Interviewer: The target is a DUF1653 domain-containing protein.

Target sequence: MNTGRYRHYKGNDYIVIGVAKHSETEEELVIYRQDYGEHGLWVRPKKMFLETVEVAGKQVARFAFVGNDEP

Starting binder: MLKNLEFVLPPKAGAASGPNDRLIMRPDDDGVVVVEIRIRGHVIWVAIPGREPADLLDARKRREILRKILRYAREALRAVGLAEIDLSVFEQ

Here is the predicted structure of the unmutated complex.
């Protein structure tokens, strides 16, 4: 998955810093920071970060990649 | 009712901690159990899958959630160069 700016389906932006992997469980965790408010540090399982949610009868990404300065 | 549910855990007595240091477990607007950790001026949010908001009423389930939360938070702190932040102040 890409690092950089993601937009939560409710409209706020987050910056994905990276993906950590727990050596014992092999679980991948997305590390990201709020681009608003207190700029808090967030962590959740990668599967959960990448899943879709149902909004008004449509499947939308929970976090959609918006991009950064990359080409 | 469950939307207002929260469990607040202060640092252990006698631990090296700041006055605002605490851990709060609560469901978010989508029913996901989320934990807010405030420690040494940092704030870390952890989202935990596979848990129901009602699990926060059960002490054994809260302990299971706490162990997983601290593991996730340590990985996040390590990833941003803050591995020296000691979360054991919240261990039971």
């Amino acid at each position: 998955m890409n690092t950089g700016r993601y937009r939560h389906y409710k409209g706020n932006d987050y910056i994905v810093i990276g993906v950590a992997k727990h050596s014992e469980t092999e679980e991948e965790l997305v590390i990201y920071r709020q681009d608003y408010g207190e700029h808090g540090l967030w962590v959740r399982p990668k599967k959960m970060f990448l899943e879709t949610v149902e909004v008004a009868g449509k499947q939308v990404a929970r976090f959609a990649f918006v991009g950064n300065d990359e080409p | 009712m469950l939307k207002n549910l929260e469990f607040v855990l202060p640092p252990k007595a006698g631990a090296a901690s700041g006055p605002n240091d605490r851990l709060i477990m609560r469901p978010d607007d989508d029913g996901v159990v989320v934990v807010e950790i405030r420690i040494r001026g940092h704030v870390i949010w952890v989202a935990i899958p596979g848990r129901e908001p009602a699990d926060l009423l059960d002490a054994r389930k809260r302990r299971e959630i706490l162990r997983k939360i601290l593991r996730y938070a340590r990985e996040a702190l390590r990833a941003v160069g803050l591995a020296e932040i000691d979360l054991s102040v919240f261990e039971q």

Designer: All structures and binding effects here are computed predictions, not measurements.

Interviewer: The first step is A47Y, on binder strand 4. What does it do?

Designer: The alanine pairs its backbone with target V43 and rests against target R44 and M48. The edit is predicted to be neutral, so the starting binder remains the template. Tyrosine adds target W42, but contacts elsewhere with target Y9 and M48 disappear, perhaps offsetting that.

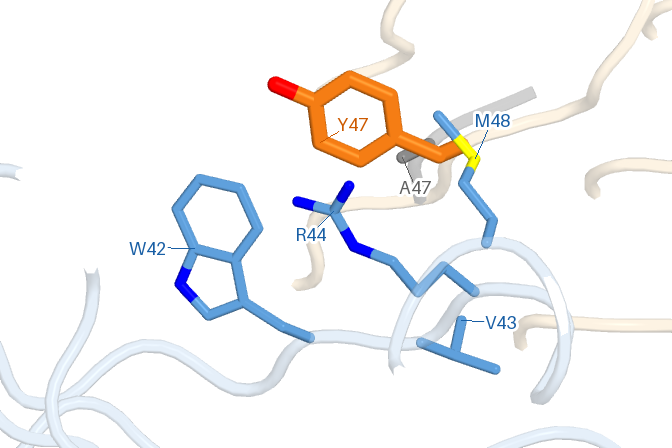
A47Y beside target W42, V43, R44 and M48, with the old side chain gray, the new one orange and target residues blue. Here and below, any dashes link polar atoms that lie close in one sampled model; the text counts only contacts that most of the models share.

Interviewer: And A76F, in helix 2?

Designer: This alanine sits against target I31, L41 and V43. Predicted affinity falls sharply. No reliable binding arrangement emerges, so I can only infer that the ring is too large for the space.

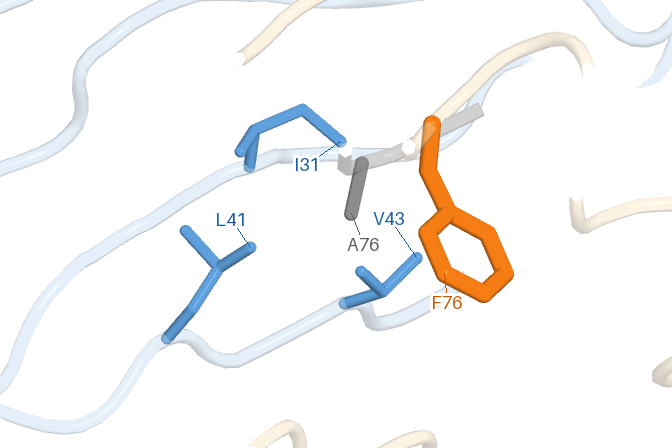
A76F with target I31, L41 and V43.

Interviewer: What about D29F, R38E, A47Q and R71Q together?

Designer: Loop residue D29 grazes target K10, and R38, on strand 3, forms a salt bridge with target E38. A47 sits as before, while R71, in helix 2, meets target H22 and E27. The modelled interaction gets much weaker. Q47 keeps the backbone pairing and hydrogen-bonds to target R44, but the other new residues have no stable partners. Removing positive charges beside target glutamates may contribute.

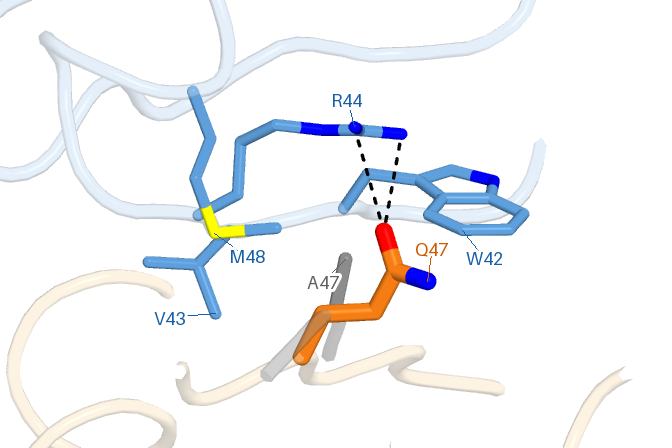
A47Q with target W42, V43, R44 and M48.

Interviewer: How do R38Q, V46E, R71K and A79S fare?

Designer: The arginines pair with those glutamates, V46 on strand 4 touches target V43, and A79 in helix 2 touches target I31. The set is expected to reduce affinity greatly, and the binder's placement becomes uncertain. A charge facing hydrophobic target V43 could be costly, though no edit is isolated.

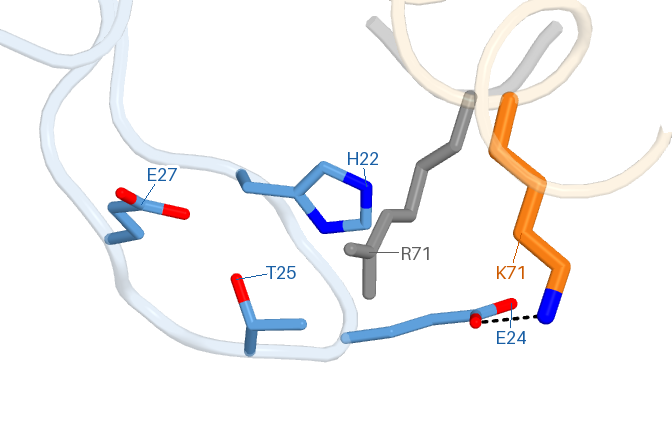
R71K with target H22, E24, T25 and E27.

Interviewer: What does I44V do on strand 4?

Designer: The isoleucine only brushes target L41. Predicted affinity holds about level, and the template stays. Valine brushes the same residue, suggesting that the missing carbon contributes little.

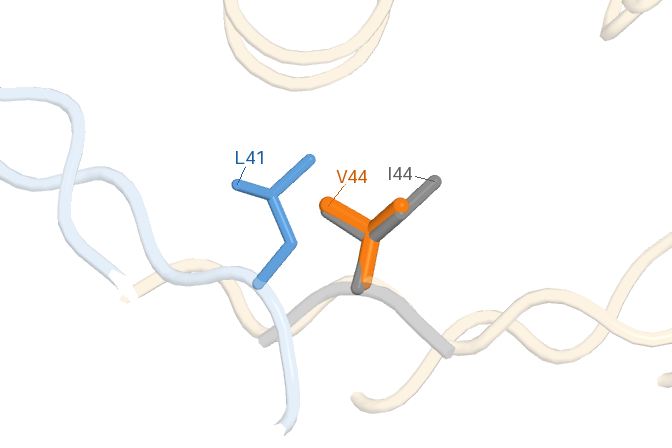
I44V with target L41.

Interviewer: And I44F with K68Y?

Designer: Like I44, K68 in helix 2 is peripheral, just reaching target E27. The pair is predicted to be strongly deleterious. F44 settles against target L41 and Y68 grazes target P45, but binder A47, Y72 and E75 lose packing. The added bulk may disturb the surrounding fit.

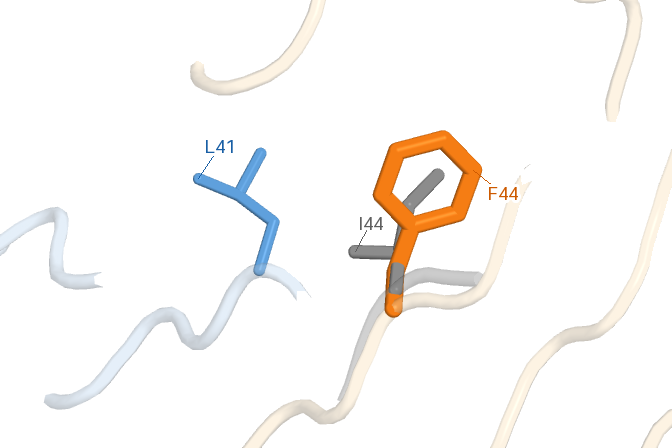
I44F with target L41.

Interviewer: What happens with V34G, on strand 3?

Designer: The valine lies against target W42. Predicted affinity falls. Glycine makes no lasting contact, and helix 2 loses some packing too. The valine probably both covers the tryptophan and steadies its strand, which flexible glycine does poorly.

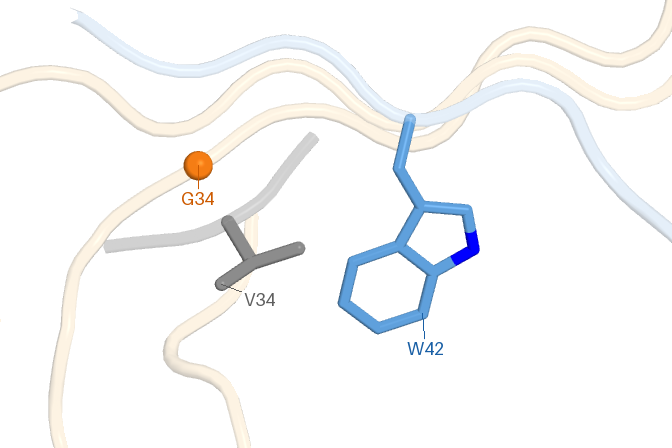
V34G with target W42.

Interviewer: How about D30S with A76G?

Designer: Loop residue D30 hydrogen-bonds to target Y9 and pairs with target K10, while A76 faces the hydrophobic patch. The modelled interaction is about as strong, and neither edit is kept. S30 has no stable partner and G76 only skims the patch, while binder I44 gains packing against target L41. The aspartate's polar contacts appear dispensable.

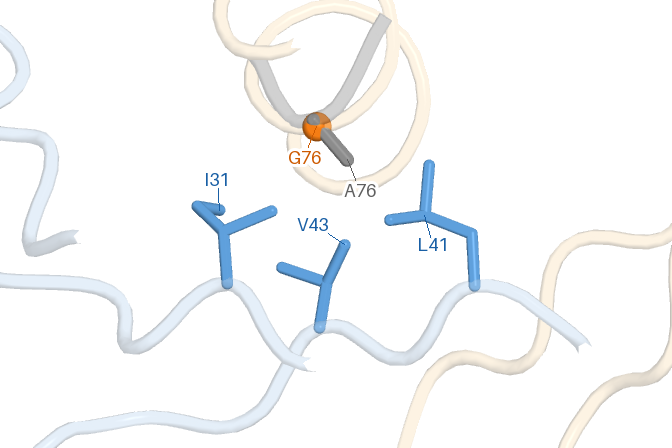
A76G with target I31, L41 and V43.

Interviewer: And V80Y, in helix 2?

Designer: The valine touches target L41. Predicted affinity drops steeply. Tyrosine also reaches target I17 and R33, but binder A47, A76 and A79 lose packing. The ring may prop the helix away from the surface.

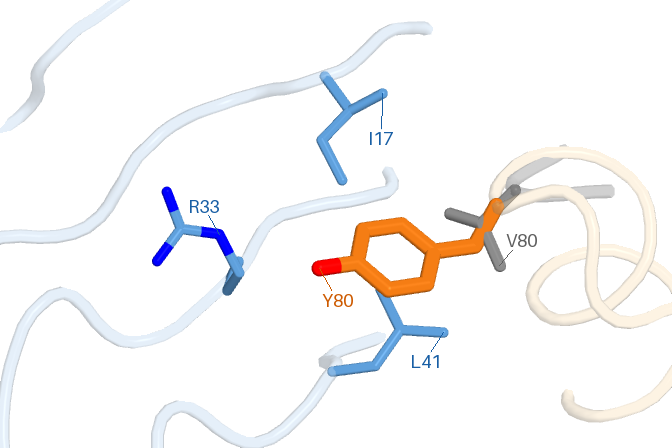
V80Y with target I17, R33 and L41.

Interviewer: What about E75V, in the same helix?

Designer: The glutamate rests on target L29. The edit is expected to enhance affinity, and this variant becomes the template. Valine touches the same leucine, so the likely gain is chemical: a nonpolar side chain suits that surface without the cost of partly burying a charge.

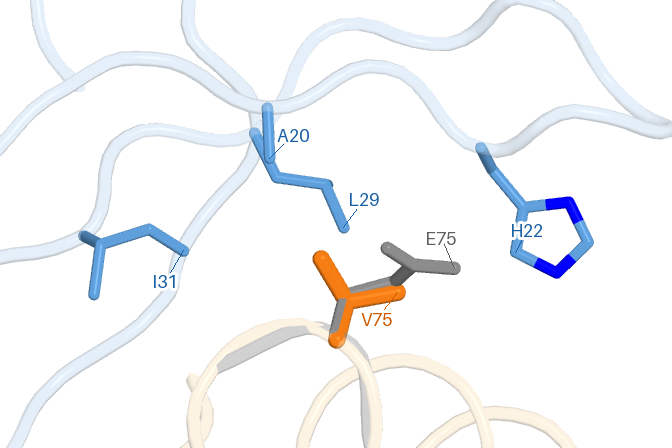
E75V with target A20, H22, L29 and I31.

Interviewer: What do W45L and I69A do to that template?

Designer: W45, on strand 4, pairs its backbone with target L41 and V43 and leans on target W42. I69, in helix 2, has no consistent target contact. The modelled interaction gets stronger, and both edits carry forward. Leucine keeps those contacts and, along with binder V43, reaches target G40, while A69 stays off the interface. The strand may fit better, but either edit could be responsible.

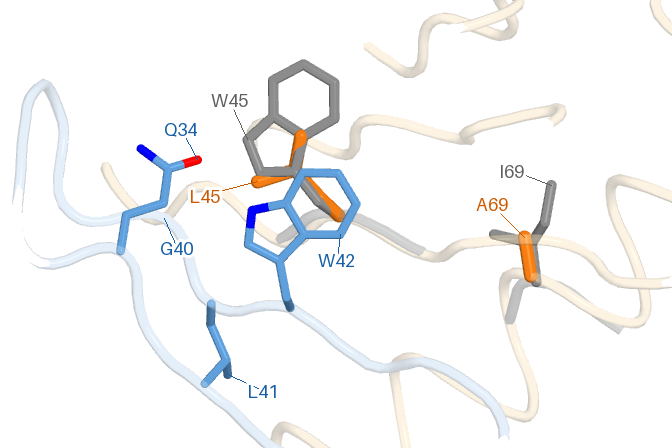
W45L and I69A with target Q34, G40, L41 and W42.

Interviewer: And R38A, I44W, L45S and Y72R?

Designer: R38 pairs with target E38, I44 grazes target L41, and L45 covers target G40 and W42. Y72, in helix 2, hydrogen-bonds to target E27 and lies across target L29, V43 and P45. Predicted affinity falls a long way. W44 reaches target I31, L41 and V43, while binder A76 and V80 lose L41. A38 loses the salt bridge, S45 loses target G40, and R72 pairs with target E27 but leaves V43 and P45. Disrupted helix packing is one plausible cause.

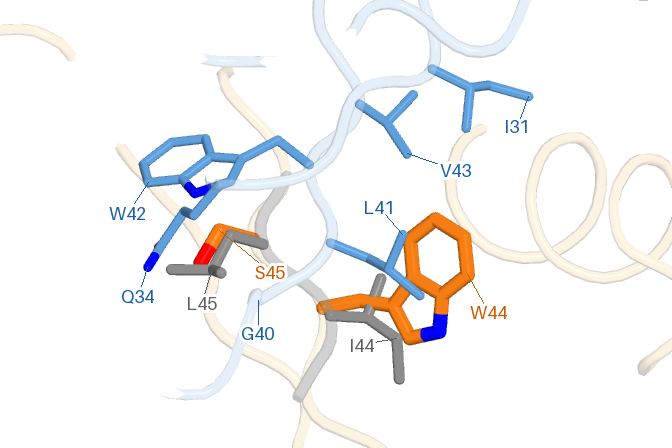
L45S and I44W with target I31, Q34, G40, L41, W42 and V43.

Interviewer: How does G18D with L45Y compare?

Designer: Binder G18 is in a loop without a regular target partner, and L45 sits as before. The pair is predicted to be neutral and is not kept. D18 finds no partner either, and tyrosine reproduces leucine's contacts, so position 45 seems to accept a ring.

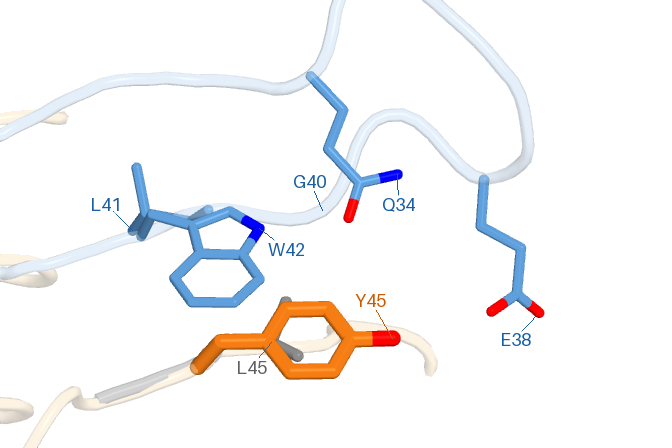
L45Y with target Q34, E38, G40, L41 and W42.

Interviewer: And L45P with R71S?

Designer: L45 supplies backbone pairing, and R71 in this template rests on target H22. Predicted affinity hardly moves, so the template stands. Proline, lacking an amide hydrogen, loses the bond to target L41 but keeps that to V43 and touches G40, L41 and W42. Serine hydrogen-bonds to target H22, possibly compensating.

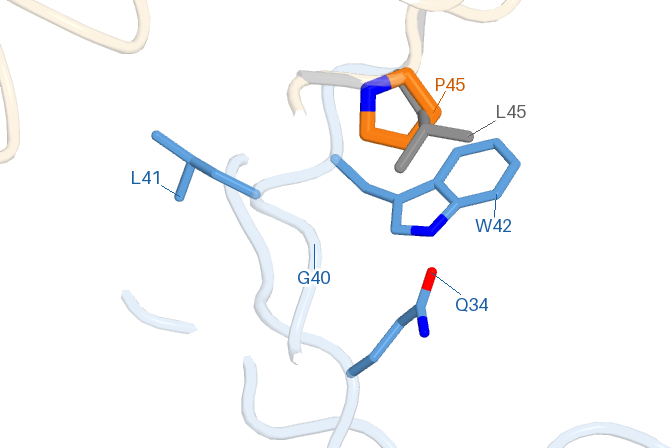
L45P with target Q34, G40, L41 and W42.

Interviewer: What about M1S, P27A, R71S and A79F?

Designer: Neither terminal M1 nor P27, on strand 2, steadily contacts the target. R71 touches target H22, and A79 now only grazes target I31. The set is predicted to be beneficial and enters the template. S71 hydrogen-bonds to target H22, and F79 spreads over target I17, G18, A20 and I31. That hydrophobic coverage is a plausible reason, though this step cannot separate the edits.

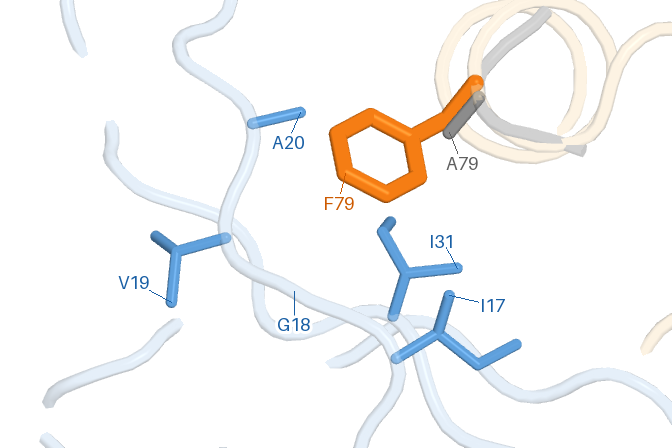
A79F with target I17, G18, V19, A20 and I31.

Interviewer: How do D30L and Y72F fare?

Designer: D30 here engages target Y9 and R62. Y72 touches target H22, L29, V43 and P45 and hydrogen-bonds to E27. The modelled interaction is essentially unchanged, as is the template. L30 touches target Y9 and V53, and F72 keeps the ring's partners except target E27. The ring probably matters more than its hydroxyl.

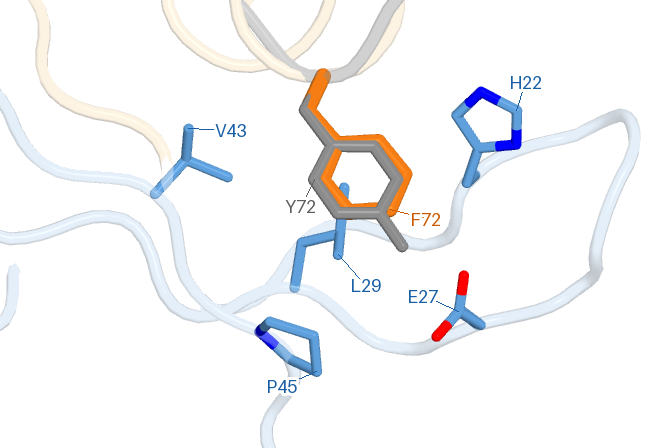
Y72F with target H22, E27, L29, V43 and P45.

Interviewer: And V32Q, V43M, A76I and F79V?

Designer: V32, on strand 3, touches target M48, and binder V43, on strand 4, meets target G40 and L41. A76 and F79 cover their hydrophobic patches. These edits are expected to reduce affinity markedly. Q32 only skims target R44 and M48, M43 adds target E38, I76 adds target W42, and V79 retains just target I31. Crowding at 76 and lost coverage at 79 could both contribute.

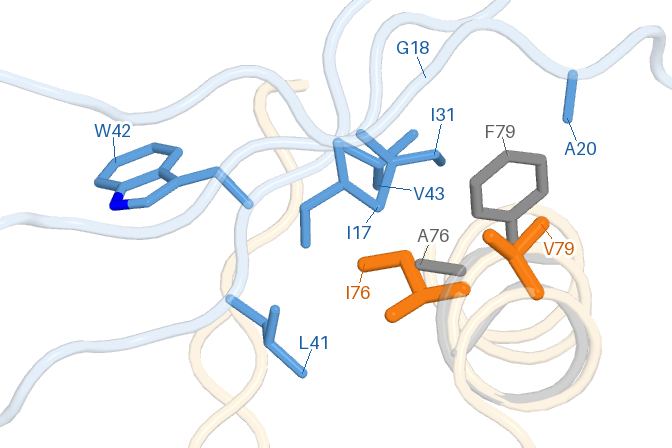
A76I and F79V with target I17, G18, A20, I31, L41, W42 and V43.

Interviewer: What does F79K do alone?

Designer: The phenylalanine covers target I17, G18, A20 and I31. Predicted affinity plunges. The binder adopts a different placement, with lysine hydrogen-bonding to the backbone of target S23. The nonpolar patch presumably accommodates a charge poorly.

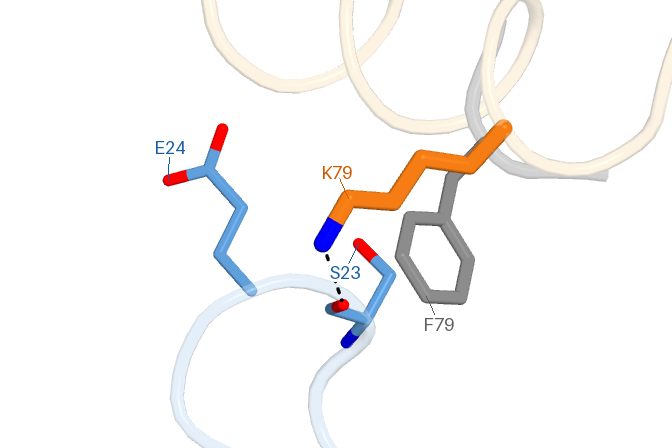
F79K with target S23 and E24, the old binder overlaid on the new placement.

Interviewer: Which variant ranks highest overall?

Designer: The one carrying M1S, P27A, W45L, I69A, R71S, E75V and A79F. Its predicted affinity is far above the starting binder's, and its interface is modelled with confidence.

Final binder: SLKNLEFVLPPKAGAASGPNDRLIMRADDDGVVVVEIRIRGHVILVAIPGREPADLLDARKRREILRKALSYARVALRFVGLAEIDLSVFEQ

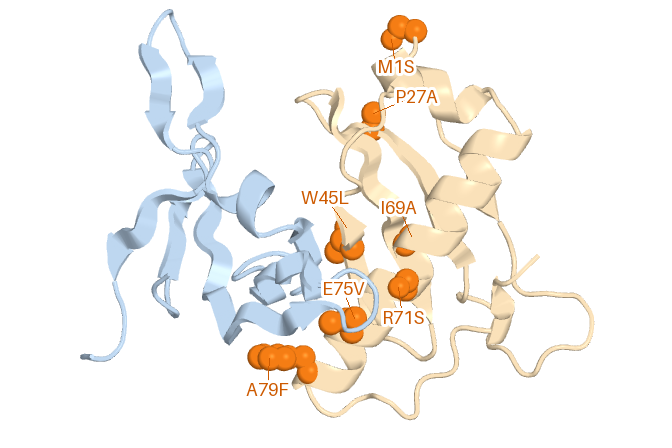
The final complex, with the target pale blue, the binder pale orange and side chains that differ from the start as orange spheres.

Interviewer: What does this target want from a binder?

Designer: The predictions favor a paired strand beside a closely fitting hydrophobic helix. Binder positions 43, 45 and 47 bond to the backbone of target L41 and V43, with some freedom of side chain at 45 and 47, while valine at 34 covers target W42.

On the helix, they favor an aromatic ring at 72, nonpolar valine at 75 against target L29, a small residue at 76, phenylalanine at 79 over target I17, A20 and I31, and compact valine at 80.

They disfavor large rings at 76 and 80, lysine at 79 and glycine at 34. Bulk at 44, charge at 46 and losing binder R38 also look risky, although those appear only in combined edits. The polar contacts of binder D30 and the Y72 hydroxyl seem replaceable.